Client: The target is Barrier-to-autointegration factor-like protein: MTTSQKHRRFCCEPMGDKLVYDLPGIGPVLGGRLQNKGLIRARDVLGRFLILNKDEWKFKSWLRDSCGANAKQQRDCYNCLREWTSNNL

The starting nanobody, numbered sequentially, is: QVQLQESGGGVVGPGGSLRLACAFSGRTLSDFFMAWFRQTPGEERDFVAAIVPFPYAPSYGDFVEGRFTITRDNAKNTVNLQMNFLKPEDTADYYCAALIDAENGELKLYWGQGTQVTVSS

The two are predicted to dock like this:
Amino acid sequence: MTTSQKHRRFCCEPMGDKLVYDLPGIGPVLGGRLQNKGLIRARDVLGRFLILNKDEWKFKSWLRDSCGANAKQQRDCYNCLREWTSNNL
Amino acid sequence: QVQLQESGGGVVGPGGSLRLACAFSGRTLSDFFMAWFRQTPGEERDFVAAIVPFPYAPSYGDFVEGRFTITRDNAKNTVNLQMNFLKPEDTADYYCAALIDAENGELKLYWGQGTQVTVSS
Repeated sequence: MTTSQKHRRFCCEPMGDKLVYDLPGIGPVLGGRLQNKGLIRARDVLGRFLILNKDEWKFKSWLRDSCGANAKQQRDCYNCLREWTSNNL
Repeated sequence: QVQLQESGGGVVGPGGSLRLACAFSGRTLSDFFMAWFRQTPGEERDFVAAIVPFPYAPSYGDFVEGRFTITRDNAKNTVNLQMNFLKPEDTADYYCAALIDAENGELKLYWGQGTQVTVSS
């Protein structure tokens, strides 16, 4: 599976104050929806991932329900957070 | 350097109450993701409760069923877990965690050493 440039950039840099738009699978439309629900930064989405015990199905379902992510967008975001947490936590 | 220290664990009978505290040193409390997890031997840590940045209300694991309350005490620089109506299945080591920016701008998850809660029948 080819990992996107967005994915590699996210995982190779400190998360810091990156916005939800910086997450793989999250573009302007989905990111806007997340921000309307108060999830402004990528770390806010990471917090949800941790609350869900890093569970793939629960996280993907939450992302779909929260911003309408399709299957590919769900997978891209999940894979990035899984890799980031594996390398940084 | 950031350190987290749990306290308040102990032994209680079923239906009893305990109040856990997580004391921070090396950093003043601010608007961080802060959480409690629990672990039984040979298993992964389970999510118990979290305080997340505004505007979200605290989150709880499904097994909590309204019995626990997580709060922040800025004056004492602590995050607390009030545990009521305790059951034998709540027996575990309880760990606090915080997601905090390190000096180099890296986001890190810090863990305490744990405090044992035992609910004996």

Consultant: Every structure and effect discussed here is computed rather than measured.

Client: Binder Phe33, in CDR1, rests against target Gly47, Leu50 and Ile51. Would swapping the starting design for the p.Phe33Tyr variant improve our hit?

Consultant: No, it is a predicted setback. The variant has no reliable placement on the target. Tyrosine adds only a hydroxyl, which may be costly to bury against this nonpolar stretch of helix.

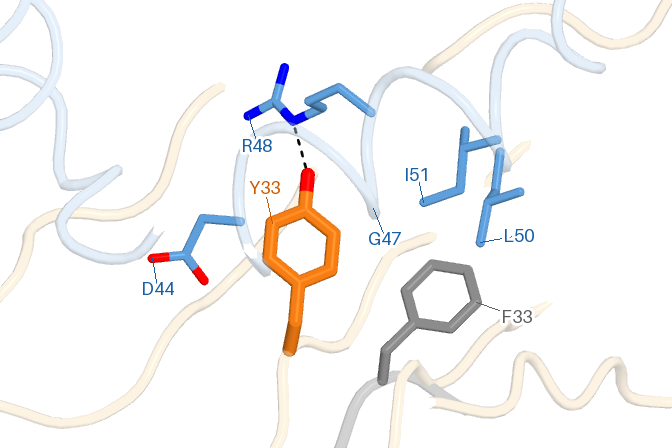
The p.Phe33Tyr site, with the old side chain gray, the new one orange, and target residues including Gly47, Leu50 and Ile51 blue. These views use one predicted model apiece and draw its polar contacts as dashes; the discussion ignores those that don't recur across predictions.

Client: Binder Pro53, in CDR2, just grazes target Arg41 and Asp44. Is p.Pro53Phe likely to gain or lose affinity?

Consultant: Likely neither; predicted affinity holds, and we keep proline. The phenylalanine only brushes target Asp44, so its ring apparently finds little extra surface to cover.

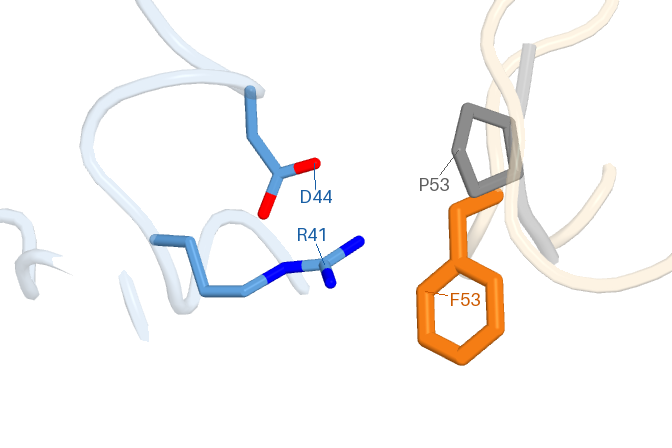
The p.Pro53Phe replacement beside target Arg41 and Asp44.

Client: Binder Leu107, in CDR3, nestles against target Met15, Arg43 and Trp84. Does p.Leu107Tyr leave the predicted affinity intact?

Consultant: No, computed affinity drops. No dependable binding arrangement emerges, so I can only infer that a rigid ring with a polar tip fits this site less well than leucine.

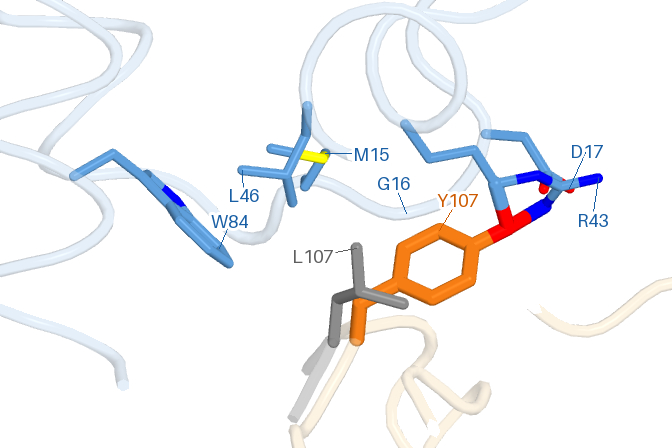
The p.Leu107Tyr replacement with target Met15, Arg43, Leu46 and Trp84.

Client: Binder Leu109, also in CDR3, leans on target Leu89. What is the expected binding outcome of p.Leu109Pro?

Consultant: Diminished binding is expected, and the variant's position is uncertain. Proline shortens the side chain's reach and restricts the backbone, either of which could disturb the contact with target Leu89.

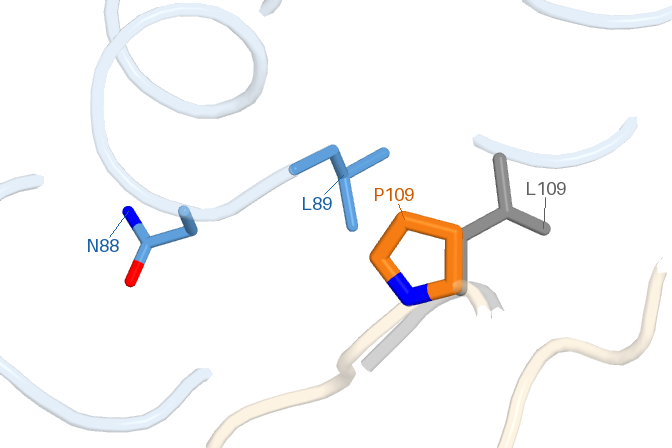
The p.Leu109Pro variant laid onto the parent's pose, near target Asn88 and Leu89.

Client: Binder Tyr56, in CDR2, hydrogen bonds to the backbone of target Lys37 and lies against Gly38 and Leu39. Quick sanity check on p.Tyr56Leu: gain, loss, or wash?

Consultant: A large predicted gain. Leucine keeps the contact with target Leu39 and gives up the hydrogen bond. A smaller aliphatic group may suit this target loop better, and an exposed hydrogen bond can be worth little because water competes for it. This variant becomes the parent sequence.

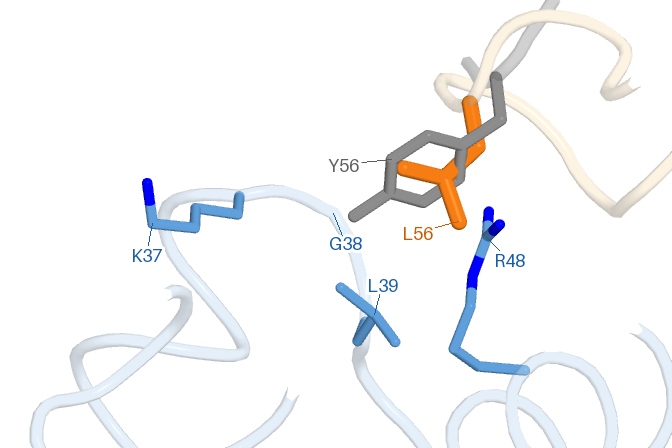
The p.Tyr56Leu replacement with target Lys37, Gly38, Leu39 and Arg48.

Client: In that background, binder Leu107 contacts target Arg43 and Trp84. Would swapping the parent sequence for the p.Leu107Phe variant improve our hit?

Consultant: No, the prediction is a major setback, with no trustworthy complex. Since both phenylalanine and tyrosine fare poorly here, the trouble is probably the ring's size or flat shape, and not simply the hydroxyl.

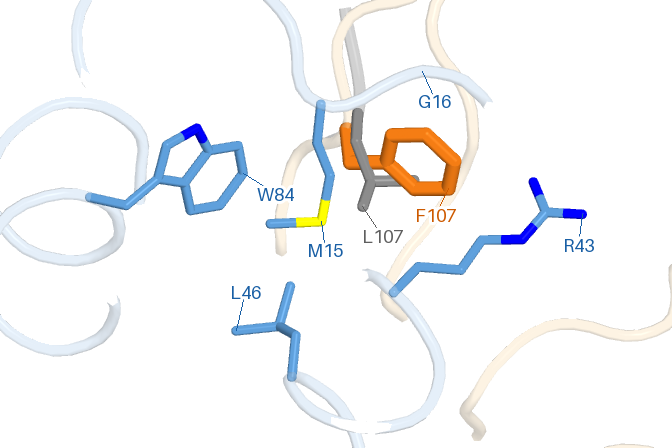
The p.Leu107Phe replacement among target Met15, Arg43, Leu46 and Trp84.

Client: Binder Phe33 still covers target Gly47, Leu50 and Ile51. Assess whether p.Phe33Leu is likely to gain or lose affinity.

Consultant: It is predicted to lose a great deal, and its contacts cannot be assigned reliably. Hydrophobicity alone seems insufficient. Glycine leaves an open patch on a helix, and a flat ring may cover target Gly47 better than a branched chain does.

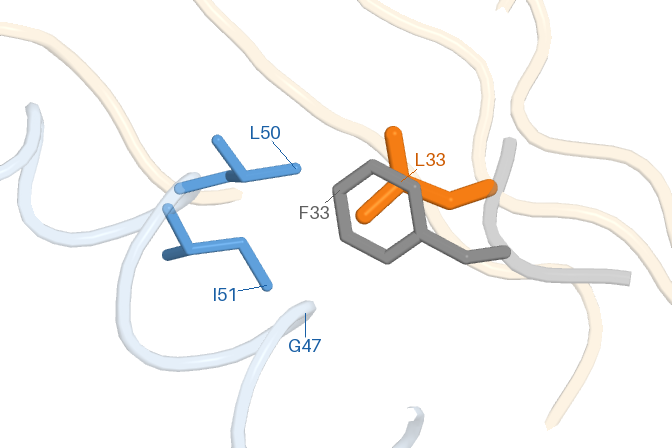
The p.Phe33Leu replacement facing target Gly47, Leu50 and Ile51.

Client: Binder Leu109 sits against target Leu89 in this parent too. Does p.Leu109Arg leave the modelled affinity intact?

Consultant: No, modelled affinity drops sharply, and the nanobody finds no convincing position. Arginine brings a long, charged side chain to a spot where two leucines meet, and a nonpolar partner probably offers that charge no compensation.

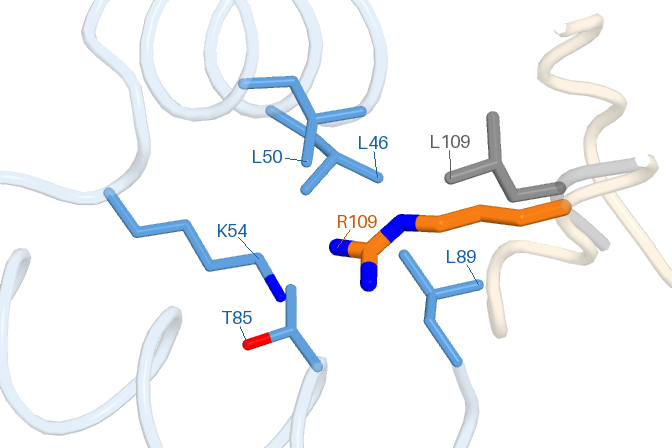
The p.Leu109Arg variant laid onto the parent's pose, with target Leu46, Leu50, Lys54 and Leu89.

Client: Binder Pro53 now only skims target Asp44. What is the expected binding outcome of p.Pro53Asn?

Consultant: Much weaker binding is expected, with the placement left in doubt. So faint a contact does not explain this. Phenylalanine is tolerated here in the starting design, so perhaps the binder loop prefers a nonpolar residue, although the two variants have different parents.

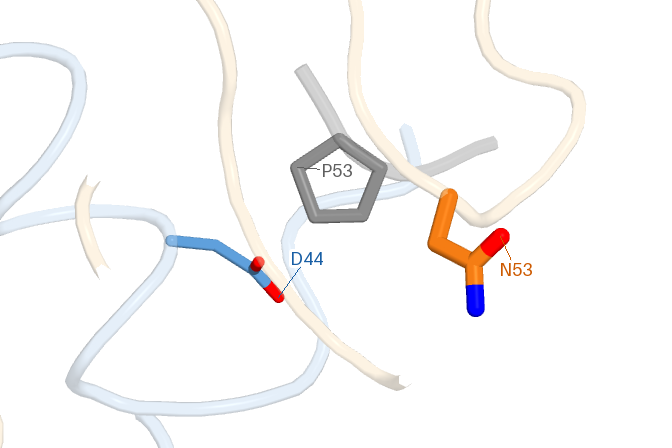
The p.Pro53Asn replacement next to target Asp44.

Client: Back at binder Phe33, which meets target Gly47, Leu50 and Ile51, is p.Phe33Asp a gain, a loss, or a wash?

Consultant: A heavy predicted loss. There is no credible complex to inspect, but aspartate removes the ring and would put a charge against nonpolar surface, where shedding its water is probably expensive. Together with tyrosine and leucine, it suggests that this site favors a side chain that is both aromatic and wholly nonpolar.

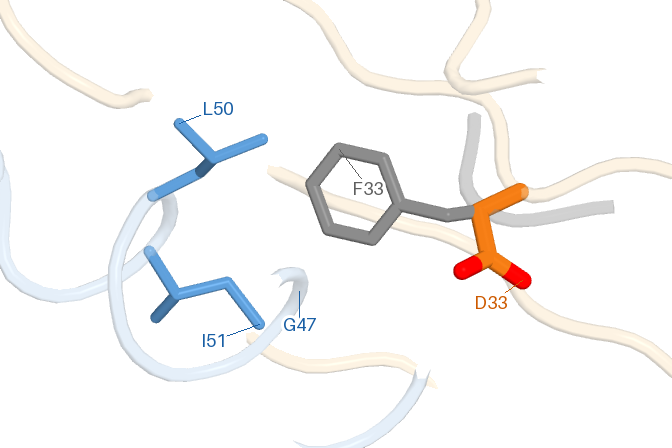
The p.Phe33Asp variant laid onto the parent's pose, opposite target Gly47, Leu50 and Ile51.

Client: Binder Lys108, in CDR3, makes only glancing contact with target Leu89. Would swapping the parent sequence for the p.Lys108Asn variant improve our hit?

Consultant: No, it is a large computed setback. Asparagine lightly brushes target Asn88 and Leu89, so the contacts give no clear explanation. The effect could be indirect, perhaps through the shape of the loop that holds binder Leu107 and Leu109 on either side.

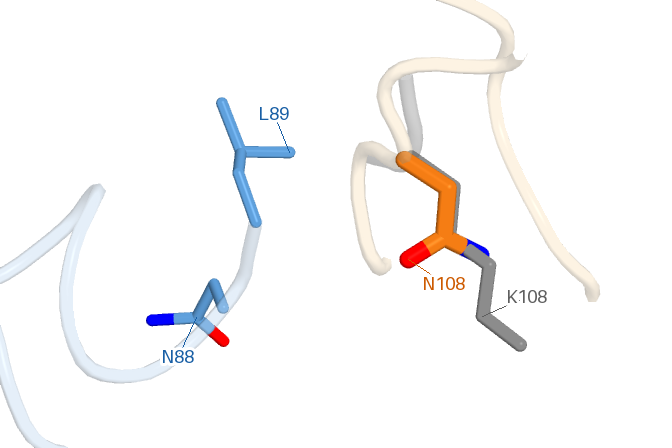
The p.Lys108Asn replacement near target Asn88 and Leu89.

Client: Binder Leu99, in CDR3, presses against target Leu46. Is the p.Leu99Val variant likely to gain or lose affinity?

Consultant: It is predicted to lose substantially, and no well-defined binding mode appears. Valine is still hydrophobic, but it is one carbon shorter and branches next to the backbone, so it may fall short of target Leu46.

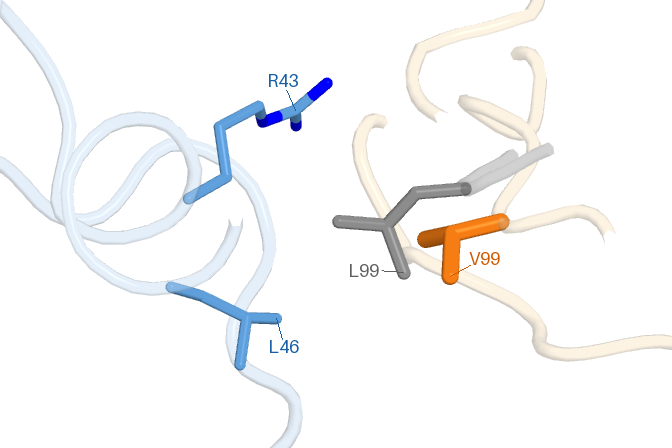
The p.Leu99Val replacement with target Arg43 and Leu46.

Client: Returning to binder Leu109 and its partner, target Leu89, does p.Leu109Phe leave the predicted affinity intact?

Consultant: No, predicted affinity falls steeply, and the arrangement of the complex is unclear. Phenylalanine preserves the nonpolar character, so its bulk or shape is the likelier problem. With proline and arginine also faring poorly, this position seems to depend on leucine's particular fit.

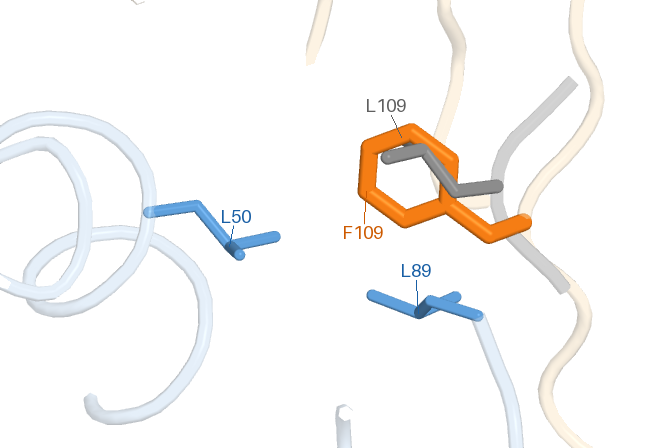
The p.Leu109Phe replacement beside target Leu50 and Leu89.

Client: Binder Pro55, in CDR2, lies against target Gly38. What is the expected binding outcome of p.Pro55His?

Consultant: Greatly diminished binding is expected. Histidine makes no consistent contact with the target, and neighboring binder Leu56 loses its contact with target Leu39. Proline's compact, rigid ring may both fit against the glycine and hold the next residue in place, so replacing it could cost two contacts at once.

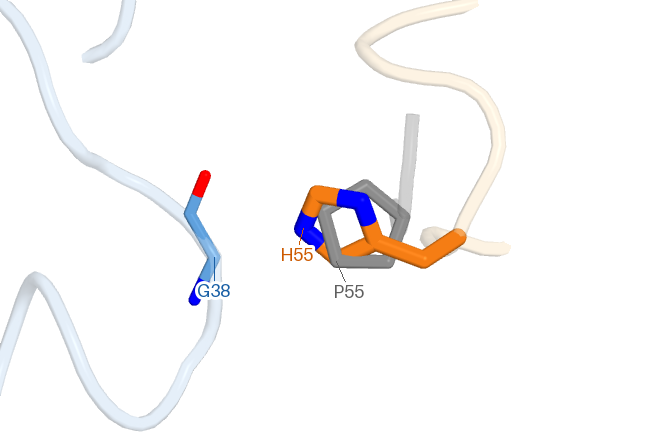
The p.Pro55His replacement near target Gly38.

Client: Binder Leu99 again, where it meets target Leu46. Quick sanity check on p.Leu99Met: gain, loss, or wash?

Consultant: A large predicted loss, without a placement firm enough to read contacts from. Methionine is close to leucine in volume, but it is unbranched and more flexible. Since both it and the shorter valine do badly, I infer that length and branching matter here as well as hydrophobicity.

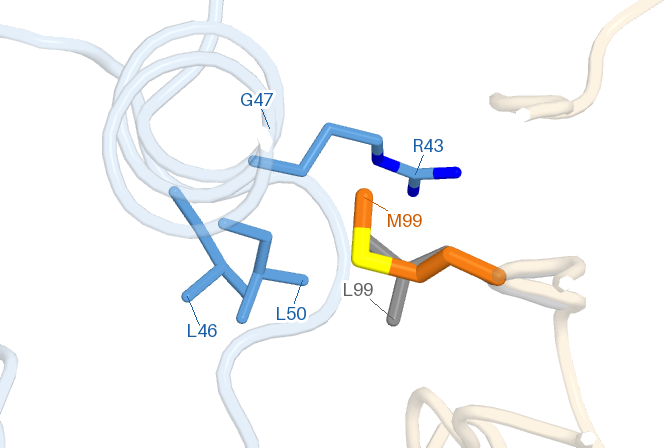
The p.Leu99Met replacement among target Arg43, Leu46, Gly47 and Leu50.

Client: Binder Val52, in CDR2, only just reaches target Ile51. Would swapping the parent sequence for the p.Val52Phe variant improve our hit?

Consultant: Yes, it is a predicted improvement, and we carry it forward. Phenylalanine lies against target Gly47, Arg48 and Ile51, probably filling space along the helix that valine leaves empty. Other contacts shift too: binder Leu56 gains target Asp44, while binder Phe33 loses target Leu50 and binder Ala50 loses target Ile51. The added coverage apparently outweighs those losses.

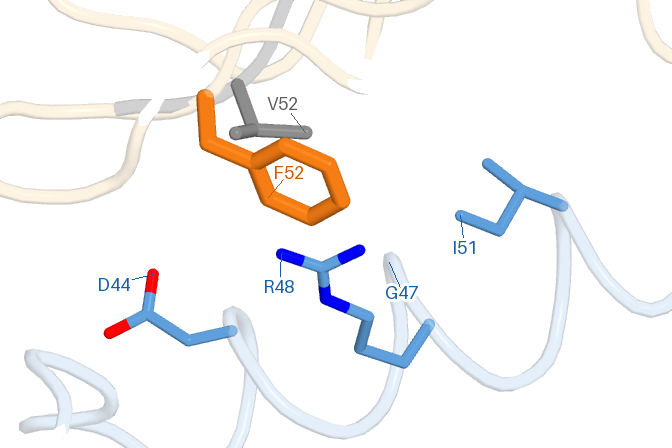
The p.Val52Phe replacement with target Asp44, Gly47, Arg48 and Ile51.

Client: Which design comes out best overall?

Consultant: The one carrying p.Tyr56Leu and p.Val52Phe. It is predicted to be far better than the starting design, although its modelled interface is only moderately confident.

Its sequence is: QVQLQESGGGVVGPGGSLRLACAFSGRTLSDFFMAWFRQTPGEERDFVAAIFPFPLAPSYGDFVEGRFTITRDNAKNTVNLQMNFLKPEDTADYYCAALIDAENGELKLYWGQGTQVTVSS

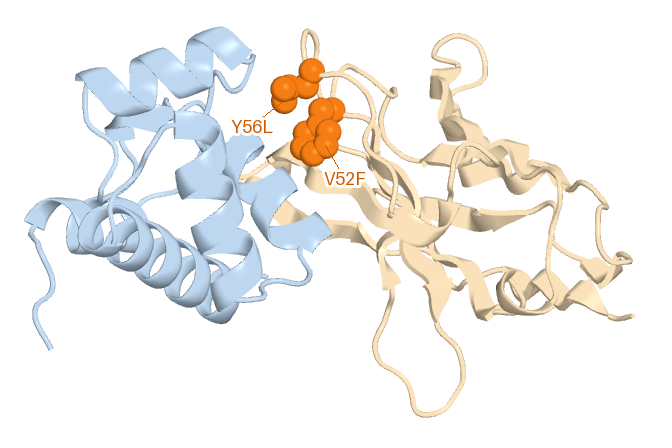
The whole final complex, with the target pale blue, the binder pale orange, and binder Phe52 and Leu56 as orange spheres.

Client: So what does this target want from a binder?

Consultant: The predictions favor closely fitted nonpolar side chains along the target helix that runs through Arg43 to Ile51. Binder Phe33 and Phe52 lay aromatic rings over target Gly47 and Ile51, with the binder's framework Phe47 also meeting Ile51. At target Gly38 and Leu39, the favored pair is binder Pro55 followed by an aliphatic Leu56. In CDR3, leucine is preferred at three positions: binder Leu99 against target Leu46 and Leu50, binder Leu107 against target Arg43 and Trp84, and binder Leu109 against target Leu89.

Polar contacts accompany this core in the model. Binder Asp101 forms a salt bridge with target Arg43, while binder Ser59 and Glu44 hydrogen bond to target Arg48 and Asn53, respectively. No variant probes them, so their contribution is unknown.

On the binder, the predictions argue against a hydroxyl, a charge or loss of the ring at position 33, aromatic rings at 107 and 109, and proline or arginine at 109. Even the mild changes to valine or methionine at 99 are disfavored, as is histidine at 55. Asparagine fares badly in place of Pro53 or Lys108, so a residue with little target contact is not necessarily free to change. Extra bulk is favored only at position 52, where a ring appears to cover helix surface that the smaller side chain misses.